Tuning a minibinder against a Pseudomonas DUF1488 protein

The target is a DUF1488 domain-containing protein from Pseudomonas, possibly just one domain of it. Its site combines strands that offer backbone hydrogen bonds with neighbouring helices and loops that present hydrophobic and polar side chains.

Target sequence: MAKTVSIPVDHFIGNGETPVLIVGRLWSAEQDTAALILANNLTEADAFFADALHASAGNTEADRQELIADHGSDHIITSRTLLT

Starting binder, 92 residues: LPNLTRRERTRLGAEAFLRDVDRAARRDGLPAAGLEVNVLPDDRPVVAVLVRPEPGQSEEAFRAVIAAMKRIMIAVYRRFRRAGTQTVPLPQ

Backbone model:
Amino acid sequence: MAKTVSIPVDHFIGNGETPVLIVGRLWSAEQDTAALILANNLTEADAFFADALHASAGNTEADRQELIADHGSDHIITSRTLLT
Amino acid sequence: LPNLTRRERTRLGAEAFLRDVDRAARRDGLPAAGLEVNVLPDDRPVVAVLVRPEPGQSEEAFRAVIAAMKRIMIAVYRRFRRAGTQTVPLPQ
């Protein structure tokens, strides 16, 4: 049988952070993405969201800065849902 | 026996979350693609699911898929919280 391990949910979803489900996109994208993010506050959650989108797109820092220059930000948030 | 680092545990747990989201999406006939899990400097995961439009899909249909994926992610999150633990396969 394949070996398995039991991981407490608090080890990866976090305990004491605010779990936030964010829907949004980079300005360069045509479709929204949904992400579950653990952060200390909404500003941090938005930044983590943007980081995840850039990582998924294979973007460089230059790509990010180009979007900021063109639009005033690199991403759009459509909704935030606090999960409690 | 397994001596996993905090970062490794975070990644494995987040992958289980994505796997369950993907399973629920397939059951419901929704297209879903997982984003990579990023473990940020405080070992906090970012678990993201990319939803790609299908060829010829209208904006309204795609928006409905996003809404359905949002509901699935909420349901999976709540199930994980109720369970307290997740049993996952060990990496090689």
């Amino acid at each position: 049988m394949a070996k398995t391990v039991s991981i407490p949910v608090d080890h990866f979803i976090g305990n004491g952070e605010t779990p936030v489900l964010i829907v949004g996109r980079l300005w360069s994208a045509e479709q929204d993405t949904a992400a579950l993010i653990l952060a200390n506050n909404l500003t941090e959650a938005d930044a983590f969201f943007a980081d995840a989108l850039h990582a998924s797109a294979g973007n460089t820092e230059a790509d990010r800065q180009e979007l900021i220059a063109d639009h005033g930000s690199d991403h759009i948030i459509t909704s935030r849902t606090l999960l409690t | 026996l397994p001596n996993l680092t905090r970062r490794e545990r975070t990644r494995l747990g987040a992958e289980a979350f994505l796997r369950d989201v993907d399973r629920a999406a397939r059951r419901d006939g929704l297209p879903a693609a997982g984003l990579e899990v990023n473990v940020l400097p405080d070992d906090r995961p970012v678990v993201a699911v990319l939803v790609r439009p299908e060829p010829g899909q209208s904006e309204e249909a795609f928006r409905a898929v996003i809404a359905a994926m949002k509901r699935i992610m909420i349901a999976v999150y709540r199930r994980f919280r109720r369970a307290g633990t997740q049993t996952v396969p060990l990496p090689q």

No experiment stands behind these structures or binding outcomes; all are computed predictions. Each trial mutates the binder and is compared with the parent sequence, the best design so far.

Problem 1. Do Leu4 to Tyr and Val88 to Lys leave binding unchanged?

Solution. Yes, predicted binding is about the same, and the parent sequence stays. Both positions lose contact with target Val5, position 88 also leaves target Ile7, and the pose shifts. Binder Val47 gains packing on target Phe12, which may compensate.

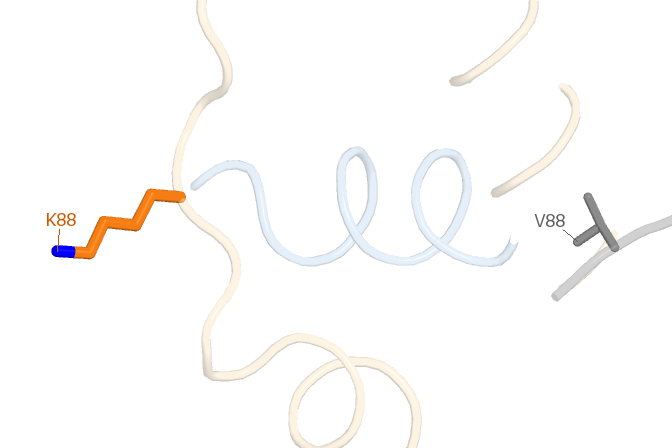
Val88 to Lys, with the old binder overlaid on the new pose; old side chains are gray, new ones orange and target residues blue, though none is close enough to appear here. Only one of the repeated predictions is pictured each time, with dashes for its possible hydrogen bonds; the text counts only contacts that most of the models share.

Problem 2. Does a variant with Gly13 to Asp, Met73 to Tyr and Tyr77 to Asn bind better or worse?

Solution. Worse; predicted binding drops. In the parent sequence, Met73 rests against target Leu21, Ala35 and Leu36, and Tyr77 against target Ile13, Pro19 and Leu83. Added polarity may suit this greasy surface poorly, but the variant cannot be placed reliably.

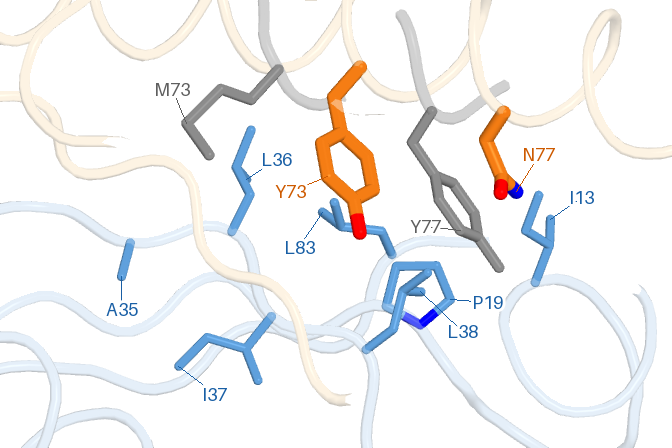
Met73 to Tyr and Tyr77 to Asn, with target Ile13, Leu36 and Leu83.

Problem 3. How do Pro45 to Leu, Thr85 to Leu and Thr87 to Ser affect affinity?

Solution. They have no discernible effect on computed affinity and are not kept. Position 45 loses target Phe12 but retains Leu38, while position 85 trades target Ile7 for Pro8. The hydrogen bond from position 87 moves from target Ser6 to Thr4.

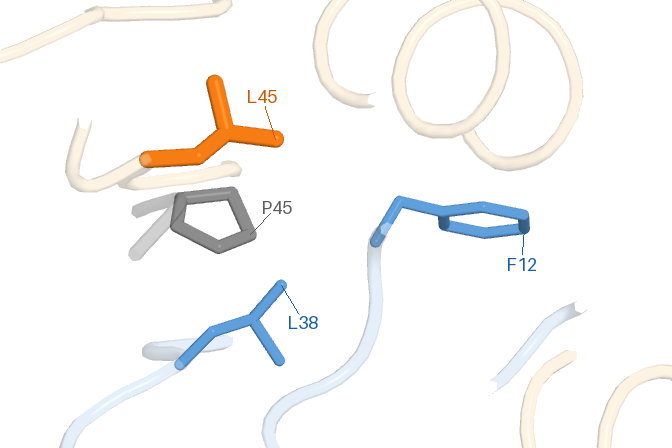
Pro45 to Leu, with target Phe12 and Leu38.

Problem 4. Is binding unchanged by Ala14 to Asp and Met73 to His?

Solution. No, predicted binding falls sharply, and no reliable pose emerges. Aspartate puts a charge where alanine grazes target Phe12, and histidine replaces a flexible, nonpolar chain against target Leu21 and Leu36. Either could be a chemical mismatch.

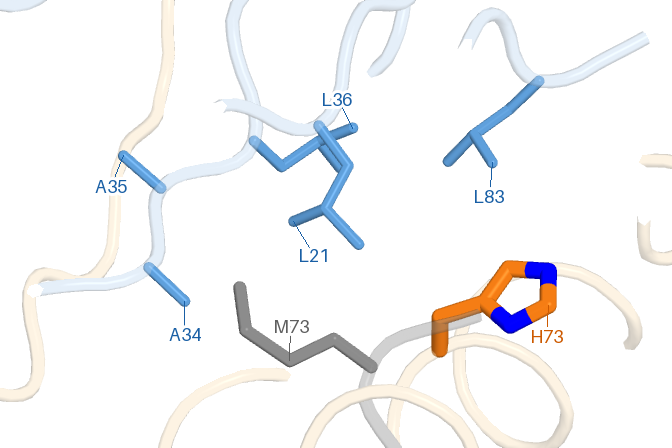
Met73 to His, overlaid on the earlier pose, with target Leu21, Ala35 and Leu36.

Problem 5. With Pro53 to Arg and Thr87 to Leu, does the variant bind the target better or worse than the parent sequence?

Solution. Far better, by prediction, and this becomes the parent sequence. Proline touches target Gln31, whereas arginine makes a salt bridge and a backbone hydrogen bond with target Asp32, despite the target's positive Arg25 nearby. Unlike proline, it has a backbone NH, which may help extend strand pairing. Binder Leu87 packs against target Ser6 in place of a hydrogen bond. Neither mutation is tested alone.

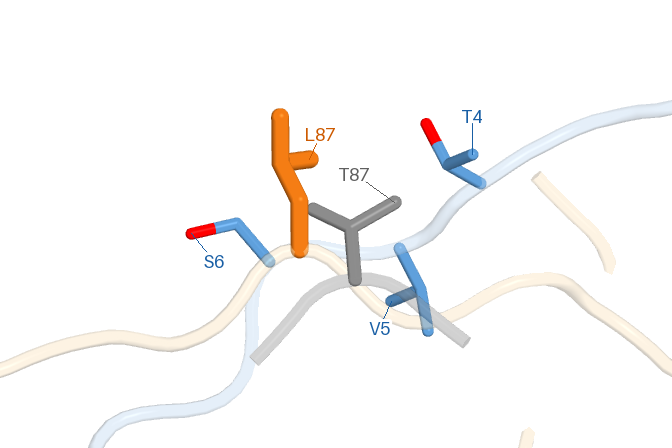
Thr87 to Leu, with target Thr4, Val5 and Ser6.

Problem 6. What do Arg6 to Val, Val88 to Ser and Leu90 to Phe do to affinity?

Solution. Modelled affinity hardly moves, so the parent sequence stays. Position 6 still touches target His11 but loses its hydrogen bonds. Positions 88 and 90 let go of the target's N-terminal stretch. The contacts do not explain why this costs so little.

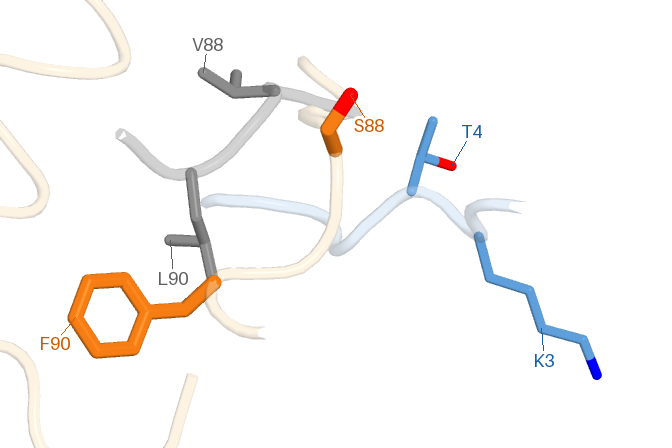
Leu90 to Phe and Val88 to Ser, with target Lys3 and Thr4 and the old binder overlaid on the new pose.

Problem 7. Do Gly13 to Leu and Phe80 to Trp leave binding unchanged?

Solution. No, predicted binding goes up, and both are carried forward. Glycine scarcely reaches the target, while leucine lies against its Ile7, His11 and Phe12, plausibly filling a hydrophobic gap. Tryptophan keeps target Phe12 but here loses Val9 and Ile13. The contacts point toward the leucine, though the trial does not isolate it.

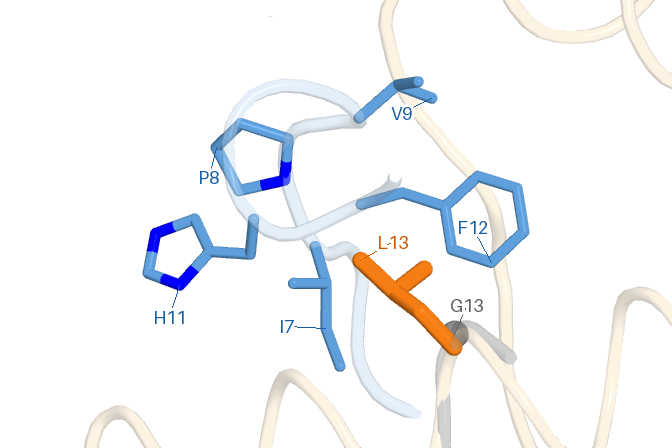
Gly13 to Leu, with target Ile7, His11 and Phe12.

Problem 8. Is binding better or worse with Arg9 to Leu and Phe17 to Met?

Solution. Much worse, according to the prediction. Position 9 leaves target Ile7 and His11 for Phe12, and the pose shifts. The binder's Phe17 ring covers target Phe12 and Leu38, whereas methionine only brushes target Leu36. Losing that broad face may help unseat the first helix.

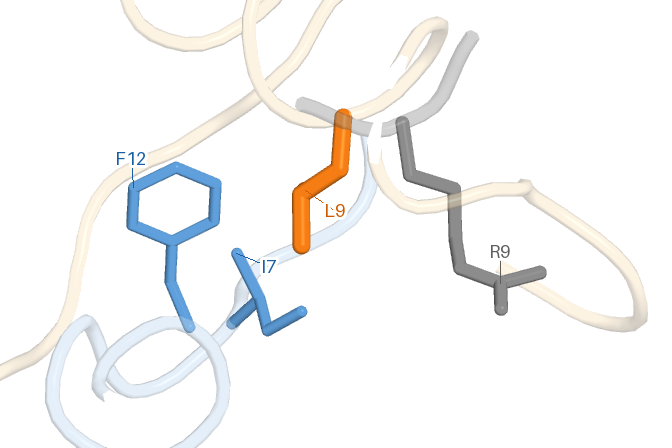
Arg9 to Leu, with target Ile7 and Phe12 and the old binder overlaid on the new pose.

Problem 9. How does affinity respond to Arg9 to Lys and Pro31 to Arg?

Solution. Computed affinity is about the same, and neither is kept. Lysine, long and positive like arginine, preserves the packing on target Ile7 and His11. Position 31 makes no lasting contact in either form.

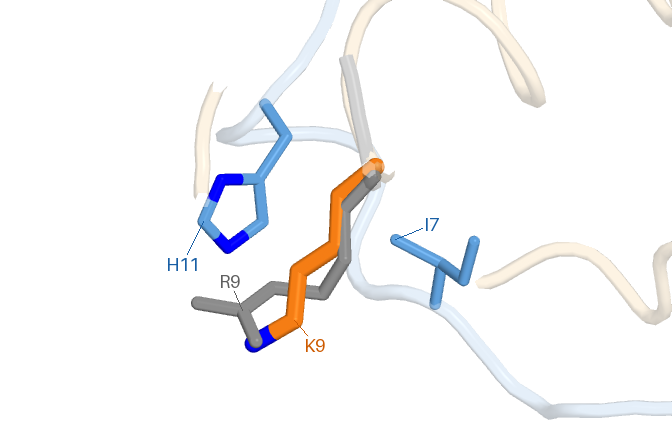
Arg9 to Lys, with target Ile7 and His11.

Problem 10. Does binding stay the same with Ala14 to Leu, Arg53 to Met and Leu87 to Tyr?

Solution. No, predicted binding drops steeply, and the pose moves. Methionine loses the salt bridge and backbone bond to target Asp32, bonding to target Gln31 instead. Leucine may be too large for alanine's place against target Phe12. Position 87 still touches target Ser6.

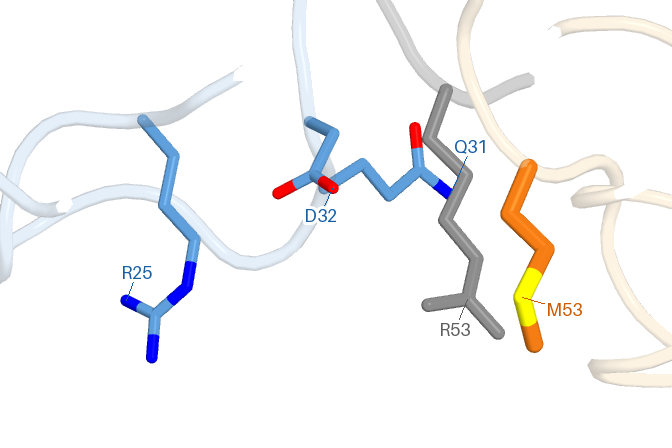
Arg53 to Met, with target Arg25, Gln31 and Asp32.

Problem 11. Would Glu36 to Leu, Arg52 to Ser and Leu87 to Glu give better or worse binding?

Solution. Better; predicted binding improves, and all three join the parent sequence. Binder Leu36 keeps target Phe48 and adds Ala52, a nonpolar patch that probably suits leucine better than glutamate. Position 52 exchanges target Gln31 and Ser56 for a hydrogen bond to target Thr33, and binder Glu87 adds one to target Thr4. Their separate contributions are unknown.

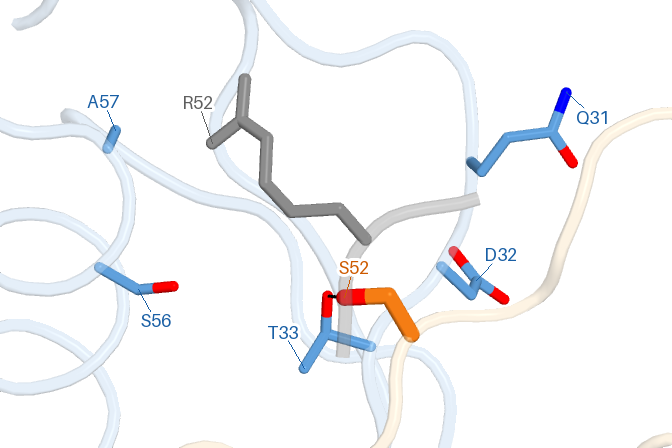
Arg52 to Ser, with target Gln31, Thr33 and Ser56.

Problem 12. What is the effect on affinity of Leu36 to Lys, Arg53 to Ala and Ile66 to Arg?

Solution. Modelled affinity decreases greatly. Lysine gives up target Phe48 and Ala52, and alanine loses the backbone bond to target Asp32. Binder Arg66 forms a salt bridge with that aspartate but abandons target Leu21 and Ala34. The new charge pair apparently cannot repay these losses.

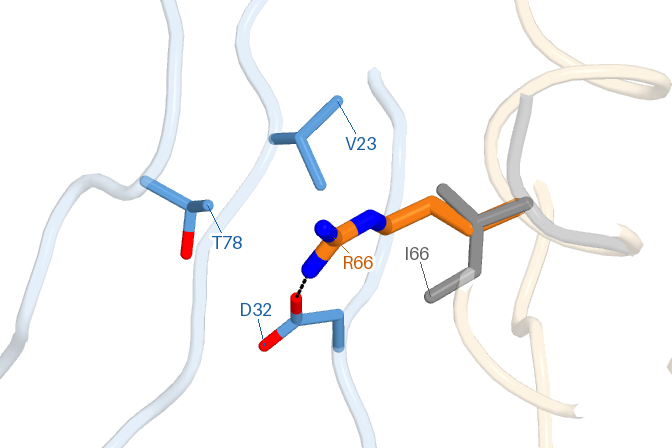
Ile66 to Arg, with target Val23 and Asp32 and the old binder overlaid on the new pose.

Problem 13. Do Leu50 to Ile and Gln86 to Phe leave binding unchanged?

Solution. No, predicted binding goes down. Position 50 keeps target Ala35 but swaps Thr33 and Ala52 for Ser56, perhaps because isoleucine branches closer to the backbone. Position 86 retains its contacts, although neighbouring binder Thr85 loses target Ile7.

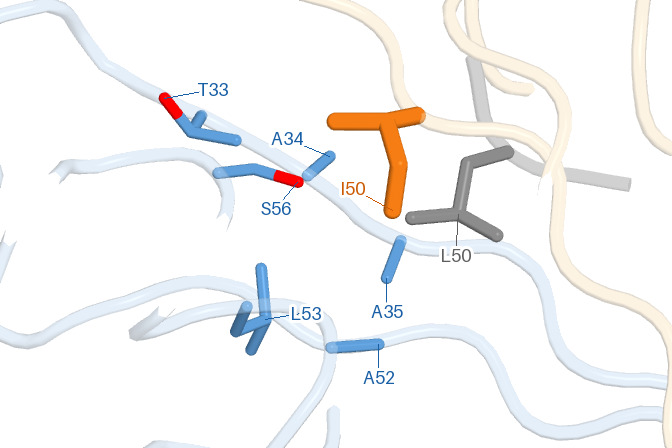
Leu50 to Ile, with target Thr33, Ala35, Ala52 and Ser56.

Problem 14. Does a variant with Leu50 to Pro and Gln86 to Val bind better or worse?

Solution. Far worse, by prediction. The pose shifts, and proline touches target Gln31 in place of leucine's partners. Proline fits poorly in strands, so it may distort this one. Position 86 again keeps its backbone bond to target Ile7.

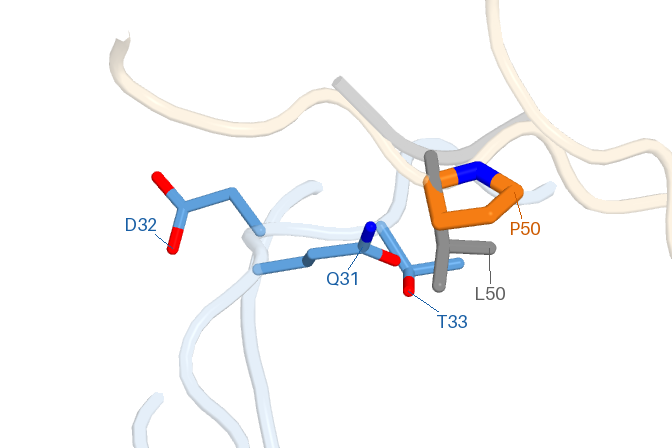
Leu50 to Pro, with target Gln31, Asp32 and Thr33 and the old binder overlaid on the new pose.

Problem 15. How do Val47 to Leu and Leu90 to Gln affect affinity?

Solution. Computed affinity decreases. Position 47 keeps its contacts and adds target Ile13, while position 90 loses target Val5. Binder Leu36 and Leu50 both lose target Ala52, so extra bulk at 47 may disturb nearby packing.

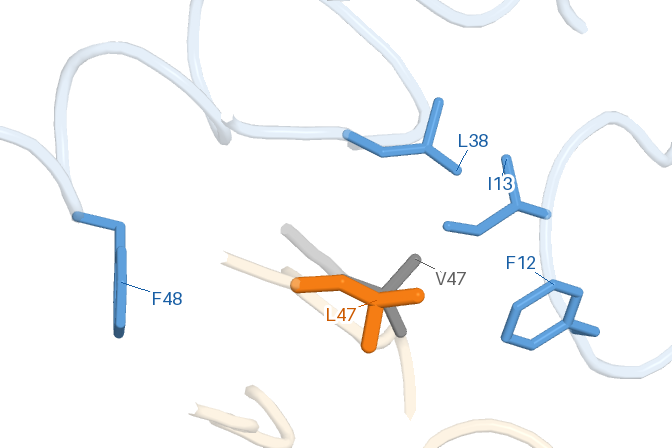
Val47 to Leu, with target Phe12, Ile13 and Leu38.

Problem 16. Is binding unchanged by Ala14 to Glu and Val46 to Ile?

Solution. No, predicted binding falls a long way. Position 14 still meets target Phe12, now placing a charge against the ring, and position 46 keeps target Phe48 but loses Ala39. Aspartate, leucine and glutamate at 14 all accompany large drops, suggesting limited room, though each comes with other mutations.

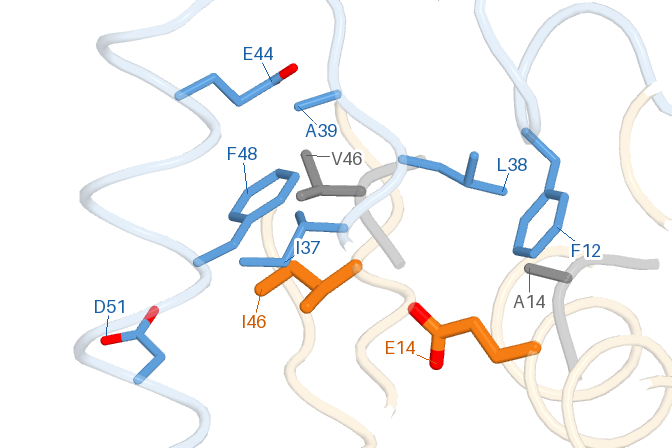
Val46 to Ile and Ala14 to Glu, with target Phe12, Ala39 and Phe48.

The best design comes from trial 11 and is predicted to bind far better than the start. It carries Gly13 to Leu, Glu36 to Leu, Arg52 to Ser, Pro53 to Arg, Phe80 to Trp and Thr87 to Glu.

Final binder: LPNLTRRERTRLLAEAFLRDVDRAARRDGLPAAGLLVNVLPDDRPVVAVLVSREPGQSEEAFRAVIAAMKRIMIAVYRRWRRAGTQEVPLPQ

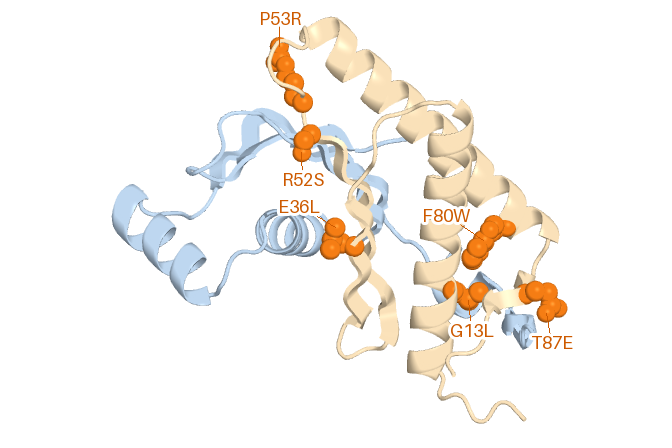
The final complex, with the target pale blue, the binder pale orange and side chains that differ from the start as orange spheres.

The predictions favor a binder that pairs backbones with this target and surrounds those strands with fitted hydrophobic side chains. Binder positions 47, 49, 51 and 53 bond to target Leu38, Leu36, Ala34 and Asp32, with arginine preferred at 53. The binder's tail pairs along target Lys3 to Val9 and appears more forgiving.

Around target Phe12, the favored binder has leucine at 13, a small alanine at 14, valine at 47 and aromatic rings at 17 and 80. Leucines at 36 and 50 reach target Ala52, while the binder's nonpolar Ile66 and Met73 cover target Leu21 and Leu36. Although the mutations come in groups, the predictions argue against bulk or charge at 14, charge at 36 or 66, polar rings at 73, and proline at 50 or 53.